Biochemist: What surface does this minibinder cover on its target, a VRR-NUC domain-containing protein from Eubacteriales?

The target sequence is MNKPKSEANIQSQIRSFVSIEKLGVLFRANVGEAWTGERIEKNADGSITIHNPRRFKSGLPMGFSDLFGVAEMGRAVFIEVKSPTGRLRPDQENFLREMAKRGAFAGVARSPEDAEKIFRGALVGLK

The starting binder is MKNYPSFSEIFKNYPGLSPEMAEIMGLIGELFYKKASKEEFDIVQKYIDEGKHKEAIKYLKENL

A model of the two together, with the target as the first chain:
């Protein structure tokens, strides 16, 4: 019996795969603004306590991919991670296509295999 | 060779990208070229996760 994989689990598998196979290195990106702090606790009533809170600003444009990094020869890589059923938003697609137009590796990955193809220059998940 | 542009080439004059993040991305490329350790990349990831962009830049410059 197969359980659905979350985007976070798929993202972790991709980062591990890329590192183990020595394809490059990938970083996580969080687009937008939020509250964060030194420690974040989820309380029993569902609320969240943020210790020593501060404002987070990503400094990243709208549609920026979940993962960014470098491949061999320093080539920039941008990967949007989706669950098997997740759909690419128009702003996400526009970002990835612009990165590909500028010469980066860019694509949508639903598995480590997809990420490997992106690292080889395929436009996975982009027409 | 020229089929593989760097972050600096990709993000030249890119709207919506903060100057600090643009600098971080350029320095990450250089850190990768010097074959930095996983531990060094993990430290950079932590600063990015926390939005501590100036700290990330300082760390990157000190380790290049």
């Amino acid at each position: 019996m197969n359980k659905p994989k979350s985007e976070a689990n798929i993202q972790s598998q991709i980062r591990s795969f890329v590192s183990i196979e020595k394809l490059g290195v990938l970083f996580r990106a969080n687009v937008g603004e939020a509250w964060t702090g030194e420690r974040i606790e989820k309380n029993a009533d569902g609320s969240i306590t943020i210790h020593n809170p501060r404002r987070f600003k990503s400094g990243l444009p709208m549609g920026f991919s979940d993962l960014f990094g470098v491949a061999e020869m320093g080539r920039a890589v941008f990967i949007e991670v989706k669950s098997p059923t997740g759909r690419l938003r128009p702003d996400q697609e526009n970002f990835l296509r612009e990165m590909a137009k500028r010469g980066a590796f860019a694509g949508v990955a639903r598995s480590p295999e997809d990420a490997e193809k992106i690292f080889r220059g395929a436009l996975v998940g982009l027409k | 060779m020229k089929n593989y542009p760097s972050f600096s080439e990709i993000f030249k004059n890119y709207p919506g990208l903060s100057p600090e993040m643009a600098e971080i991305m350029g320095l990450i490329g250089e850190l990768f070229y010097k074959k930095a350790s996983k531990e060094e990349f993990d430290i950079v990831q932590k600063y990015i996760d926390e939005g501590k962009h100036k700290e990330a830049i300082k760390y990157l410059k000190e380790n290049l």

Structural biologist: It covers a largely hydrophobic face of strands, loops and helix, including the target's F27, F64, F68, V70, F78 and M99, bordered by arginines. All structures and binding effects here are predictions, and none of these binders has been made or assayed.

Biochemist: Each trial mutates the baseline, the best binder so far. What comes of A56L, in helix 4, where the alanine has no steady target contact?

Structural biologist: Predicted affinity stays about level. The leucine also finds no partner, and new packing elsewhere, such as binder I48 against the target's F27, brings no clear benefit.

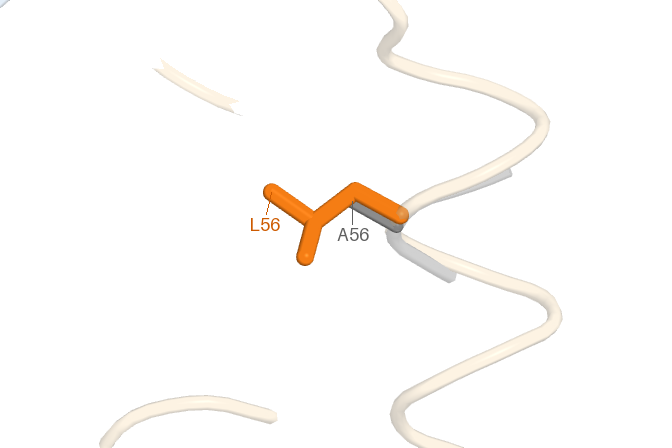
A56L, with no target residue near enough to draw; close-ups show old side chains in gray, new ones in orange and target residues in blue. Throughout, dashed lines are the polar contacts of just the one model drawn; the text goes by what most predictions agree on, which may be fewer bonds.

Biochemist: E9 in helix 1 also lacks a lasting contact. What about E9D?

Structural biologist: The predicted effect is neutral. Aspartate keeps the charge and likewise stays clear of the target.

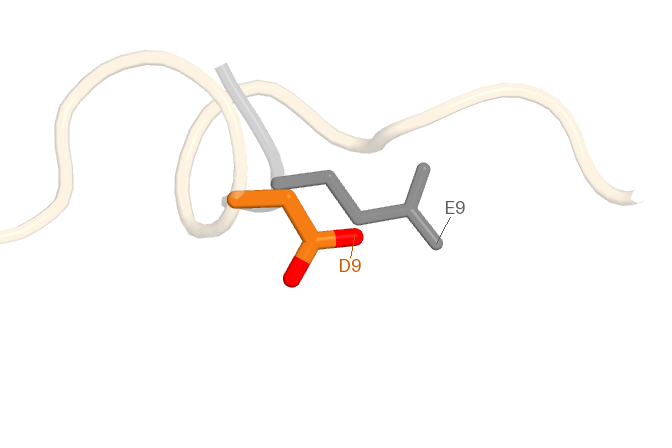
E9D, with no target residue close enough to show.

Biochemist: And K38Q, replacing a helix 3 lysine that has no regular partner on the target?

Structural biologist: The calculation has no real preference. Glutamine gains a hydrogen bond to the target's S19, perhaps worth little because water offers similar bonds.

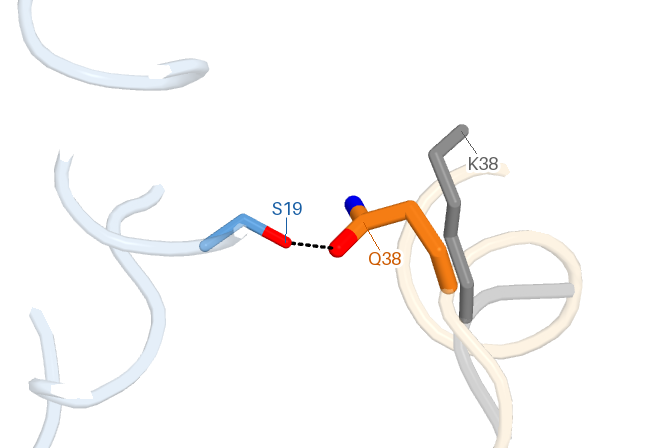
K38Q beside the target's S19.

Biochemist: Next come P5T and M25E together. The loop proline rests on the target's G103, and the helix 2 methionine on its F64 and F68.

Structural biologist: Predicted affinity falls sharply. No reliable binding pose emerges, so I cannot describe new contacts. Burying a carboxylate against two aromatic rings is a likely cost, but losing the rigid proline may also matter.

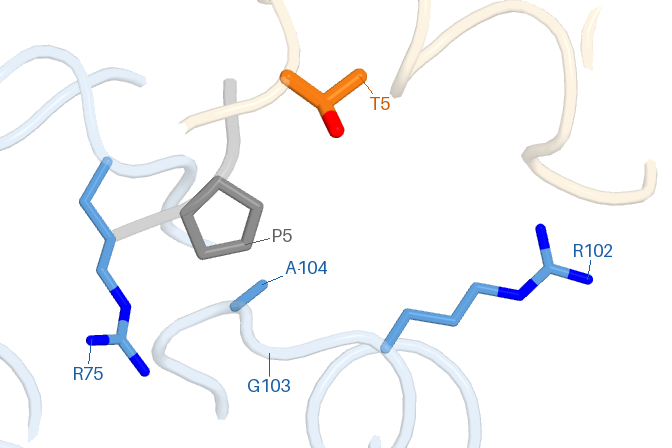
P5T, with the variant laid onto the earlier design's pose, near the target's R75, R102, G103 and A104.

Biochemist: What about Q45L with I48W, in helix 3? Q45 lies against the target's F27 and R28, hydrogen bonding to R15 and the R28 backbone. I48 only grazes its F27, R28, F56 and F68.

Structural biologist: That is expected to be a weaker binder. L45 keeps only the F27 contact, and W48 meets the target's F68. Leucine cannot replace glutamine's hydrogen bonds, which may explain the loss, though the bulky tryptophan could share the blame.

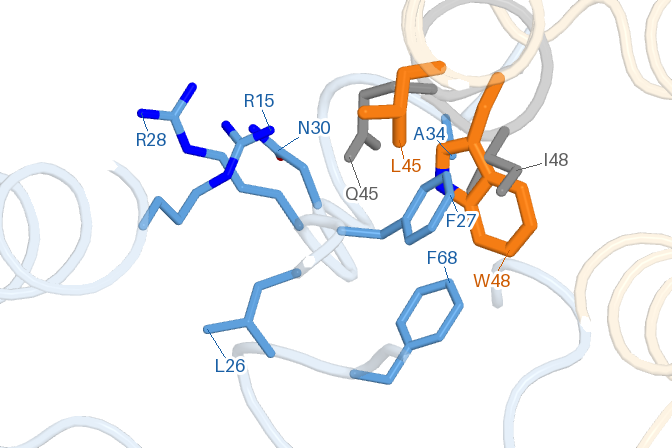
Q45L and I48W amid target residues including R15, F27, R28 and F68.

Biochemist: Binder F41, in the same helix, sits on the target's V25 and F27. How does F41I fare?

Structural biologist: Predicted affinity hardly moves. Isoleucine reaches the same partners, suggesting that an aromatic ring is unnecessary here.

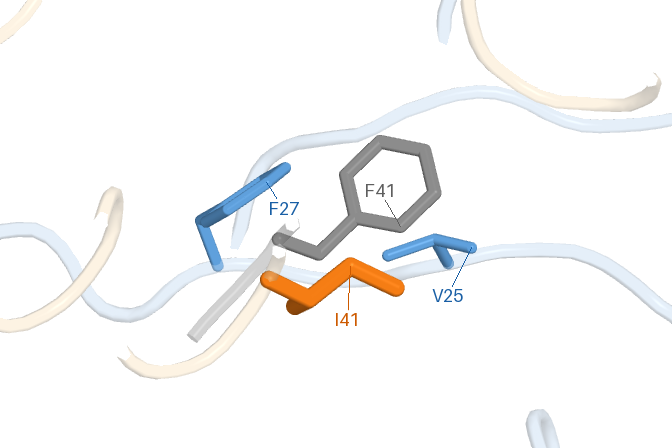
F41I with the target's V25 and F27.

Biochemist: Now Y4N with F32V. The loop tyrosine leans on the target's R75, while F32 in helix 2 covers its G24, V25, V70 and A71.

Structural biologist: Together they leave predicted stability much the same. V32 retains only the V70 contact, while N4 hydrogen bonds to the target's R75 and M73 backbone. The new bonds might offset lost packing, or both changes might be minor.

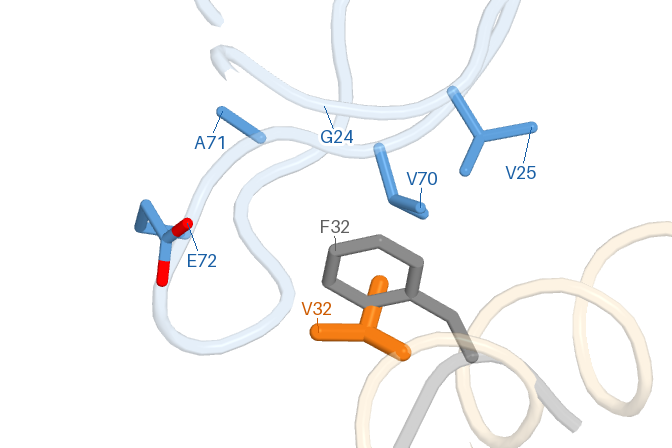
F32V near the target's G24, V25, V70, A71 and E72.

Biochemist: And G29T with Y33L, in helix 2? The glycine just brushes the target's V70. The tyrosine contacts its M73 and G74 and hydrogen bonds to the M73 backbone.

Structural biologist: Predicted affinity rises, and this becomes the baseline. T29 fits against the target's V70 and G74, while L33 keeps the M73 packing without the hydrogen bond. Elsewhere, the backbone of binder K12 bonds to the target's R102. Threonine plausibly fills space that glycine leaves empty, but neither mutation can be credited alone.

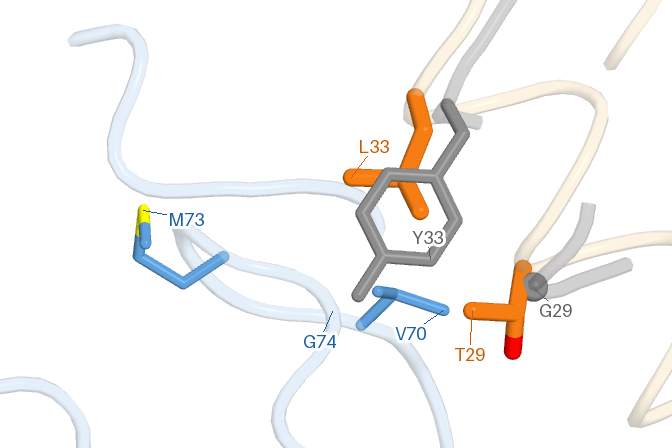
G29T and Y33L with the target's V70, M73 and G74.

Biochemist: What of N13S with V44E? N13, in a loop, scarcely reaches the target's R102, and V44 in helix 3 rests on its F27.

Structural biologist: The pair is predicted to destabilize the complex severely. S13 hydrogen bonds to R102, but binder K12 loses its bond there, and E44 makes only glancing contact with F27. I suspect the charge placed on a hydrophobic patch, though the loop change may contribute.

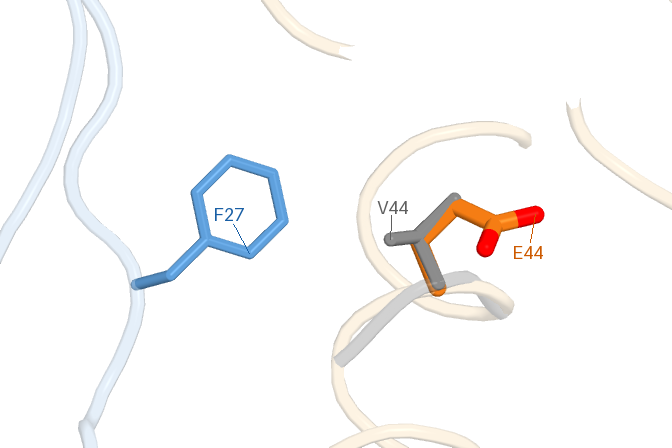
V44E beside the target's F27.

Biochemist: S8K puts a positive charge in helix 1, where serine makes no consistent target contact. Does it matter?

Structural biologist: Not appreciably, by the calculation. The lysine also engages nothing on the target, so it probably just faces solvent.

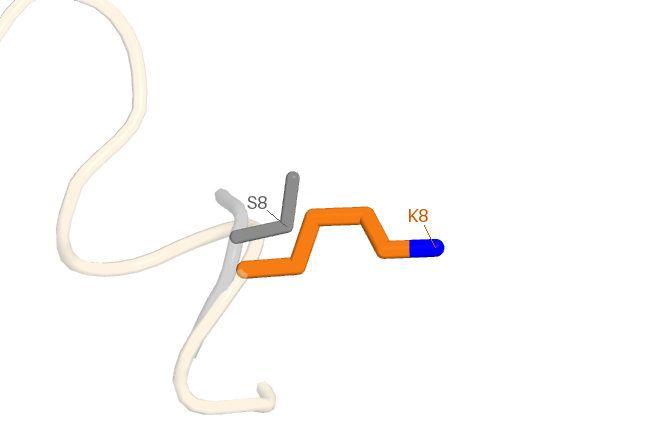
S8K, with no target residue within drawing range.

Biochemist: Binder L33 lies against the target's M73. What does L33M do?

Structural biologist: It is expected to bind about equally well. Methionine keeps that contact, so either hydrophobic side chain seems adequate.

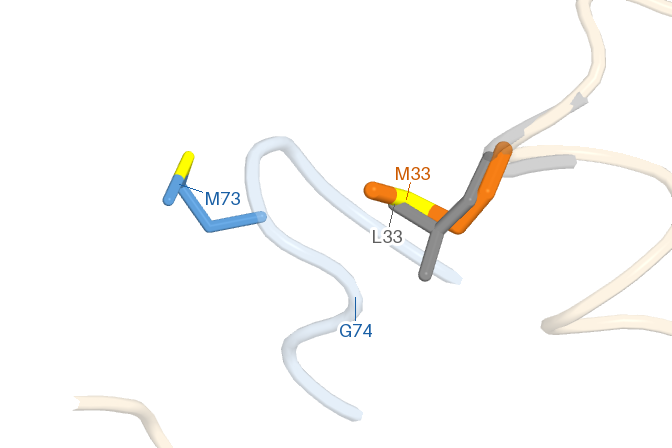
L33M near the target's M73 and G74.

Biochemist: And A22V, at a helix 2 position without a steady target contact?

Structural biologist: The predicted effect is positive, and the valine joins the baseline. It has no steady contact either. Binder K52 now lies against the target's like-charged R54, while some packing on the target's G59, P61 and F95 disappears. These shifts do not explain the gain; better packing within the binder is only a guess.

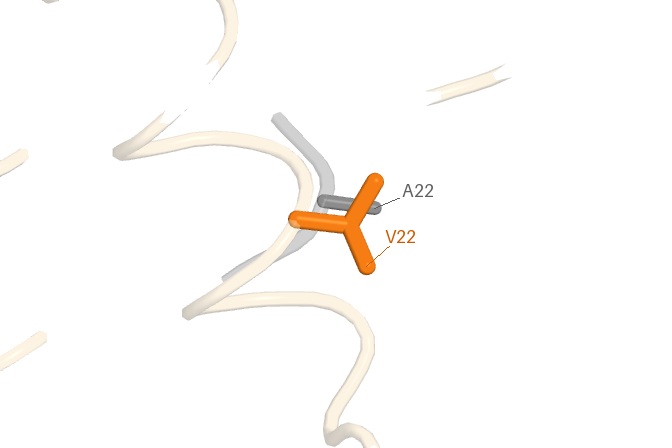
A22V, with no target residue nearby to draw.

Biochemist: The binder's loop residue Y14 nestles against the target's F95, E98, M99 and R102. How about Y14W?

Structural biologist: It is disfavored by the calculation. Tryptophan touches the same residues, so the contacts give no clear reason. Tyrosine's size and shape may simply suit this site better.

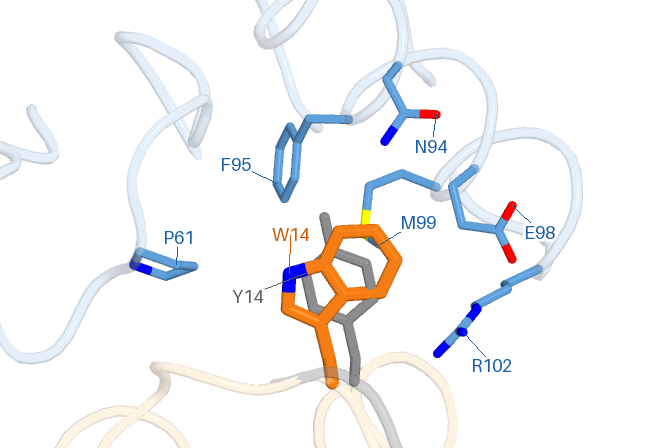
Y14W among the target's P61, N94, F95, E98, M99 and R102.

Biochemist: Next is Y4F with F11W. Y4 now touches the target's M73 and R75, and F11 in helix 1 sits against its F64, F78 and M99.

Structural biologist: Predicted affinity falls. F4 keeps its partners, and W11 adds the target's F95, but binder D49 loses a hydrogen bond to the target's N30. The larger ring may crowd this hydrophobic site, although its effect is not isolated.

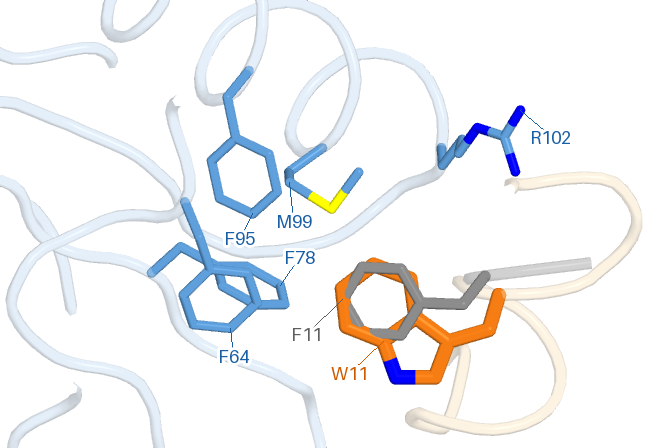
F11W with the target's F64, F78, F95, M99 and R102.

Biochemist: Back at F41, on the target's V25 and F27, what happens with F41L?

Structural biologist: Predicted binding is essentially unchanged. Leucine, like isoleucine, covers both residues. The bond from binder D49 to the target's N30 disappears here too, so it seems dispensable.

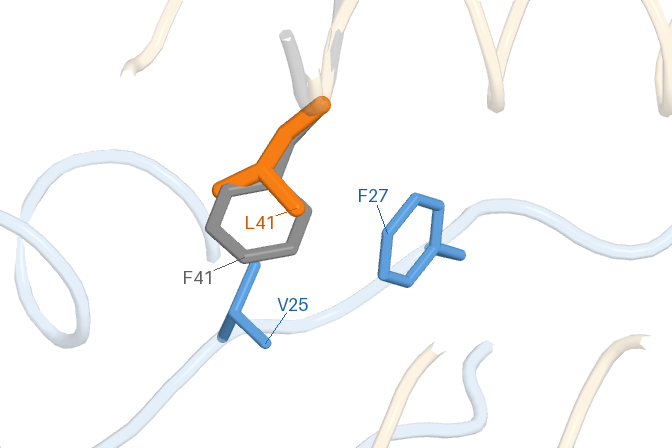
F41L against the target's V25 and F27.

Biochemist: And Y4W alone, where tyrosine meets the target's M73 and R75?

Structural biologist: The calculation rates it on a par with the baseline. Tryptophan stays on R75 while binder K2 picks up M73, suggesting an accommodating edge of the interface.

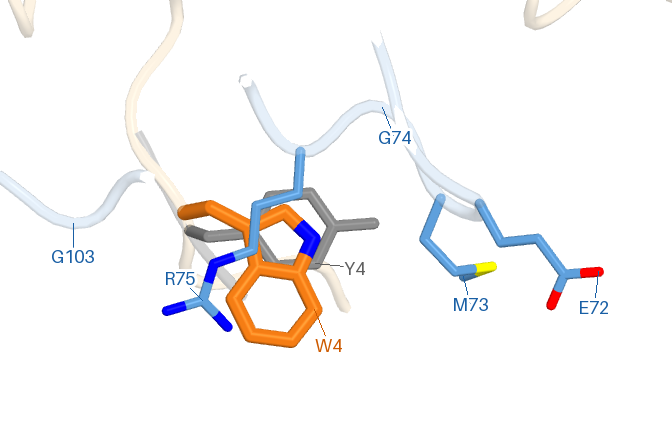
Y4W near target residues including M73 and R75.

Biochemist: What about Y4I with Y14N? That replaces the ring on the target's M73 and R75, and the one on its F95, E98, M99 and R102.

Structural biologist: They are predicted to destabilize the complex. I4 keeps its contacts, but N14 leaves the target's helix and only skims its P61. Since position 4 tolerates other changes, losing Y14 is the likelier cause.

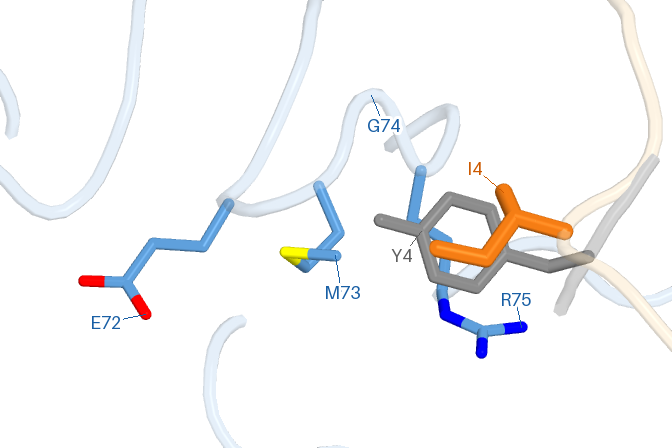
Y4I beside the target's E72, M73, G74 and R75.

Biochemist: Which design comes out best overall?

Structural biologist: The one carrying A22V, G29T and Y33L. It is expected to be a much stronger binder than the start, and its interface is predicted with confidence.

Its sequence is MKNYPSFSEIFKNYPGLSPEMVEIMGLITELFLKKASKEEFDIVQKYIDEGKHKEAIKYLKENL

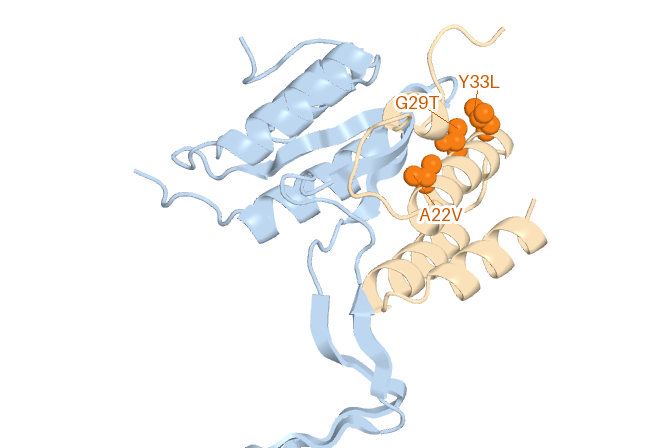
The final complex, with the target in pale blue, the binder in pale orange and side chains that differ from the start as orange spheres.

Biochemist: So what does this target want from a binder?

Structural biologist: The predictions favor well-fitted hydrophobic side chains across its exposed face. Binder F7, I10 and F11 cover the region around the target's F78 and M99, with tyrosine preferred at binder position 14, against the target's helix. Binder M25 covers the target's F64 and F68, and binder I28, F41 and V44 meet its F27. Position 41 accepts leucine or isoleucine too.

Near the target's V70 and M73, they favor threonine at binder position 29 combined with leucine or methionine at 33. Valine is favored at 22, for unclear reasons. Binder Q45 supplies hydrogen bonds to the target's R15 and R28 that look worth keeping, while positions 4, 8, 9, 38 and 56 tolerate some change.

They argue against tryptophan at 14. More tentatively, since these mutations come in pairs, avoid glutamate at 25 or 44, tryptophan at 11 or 48, leucine at 45 and asparagine at 14.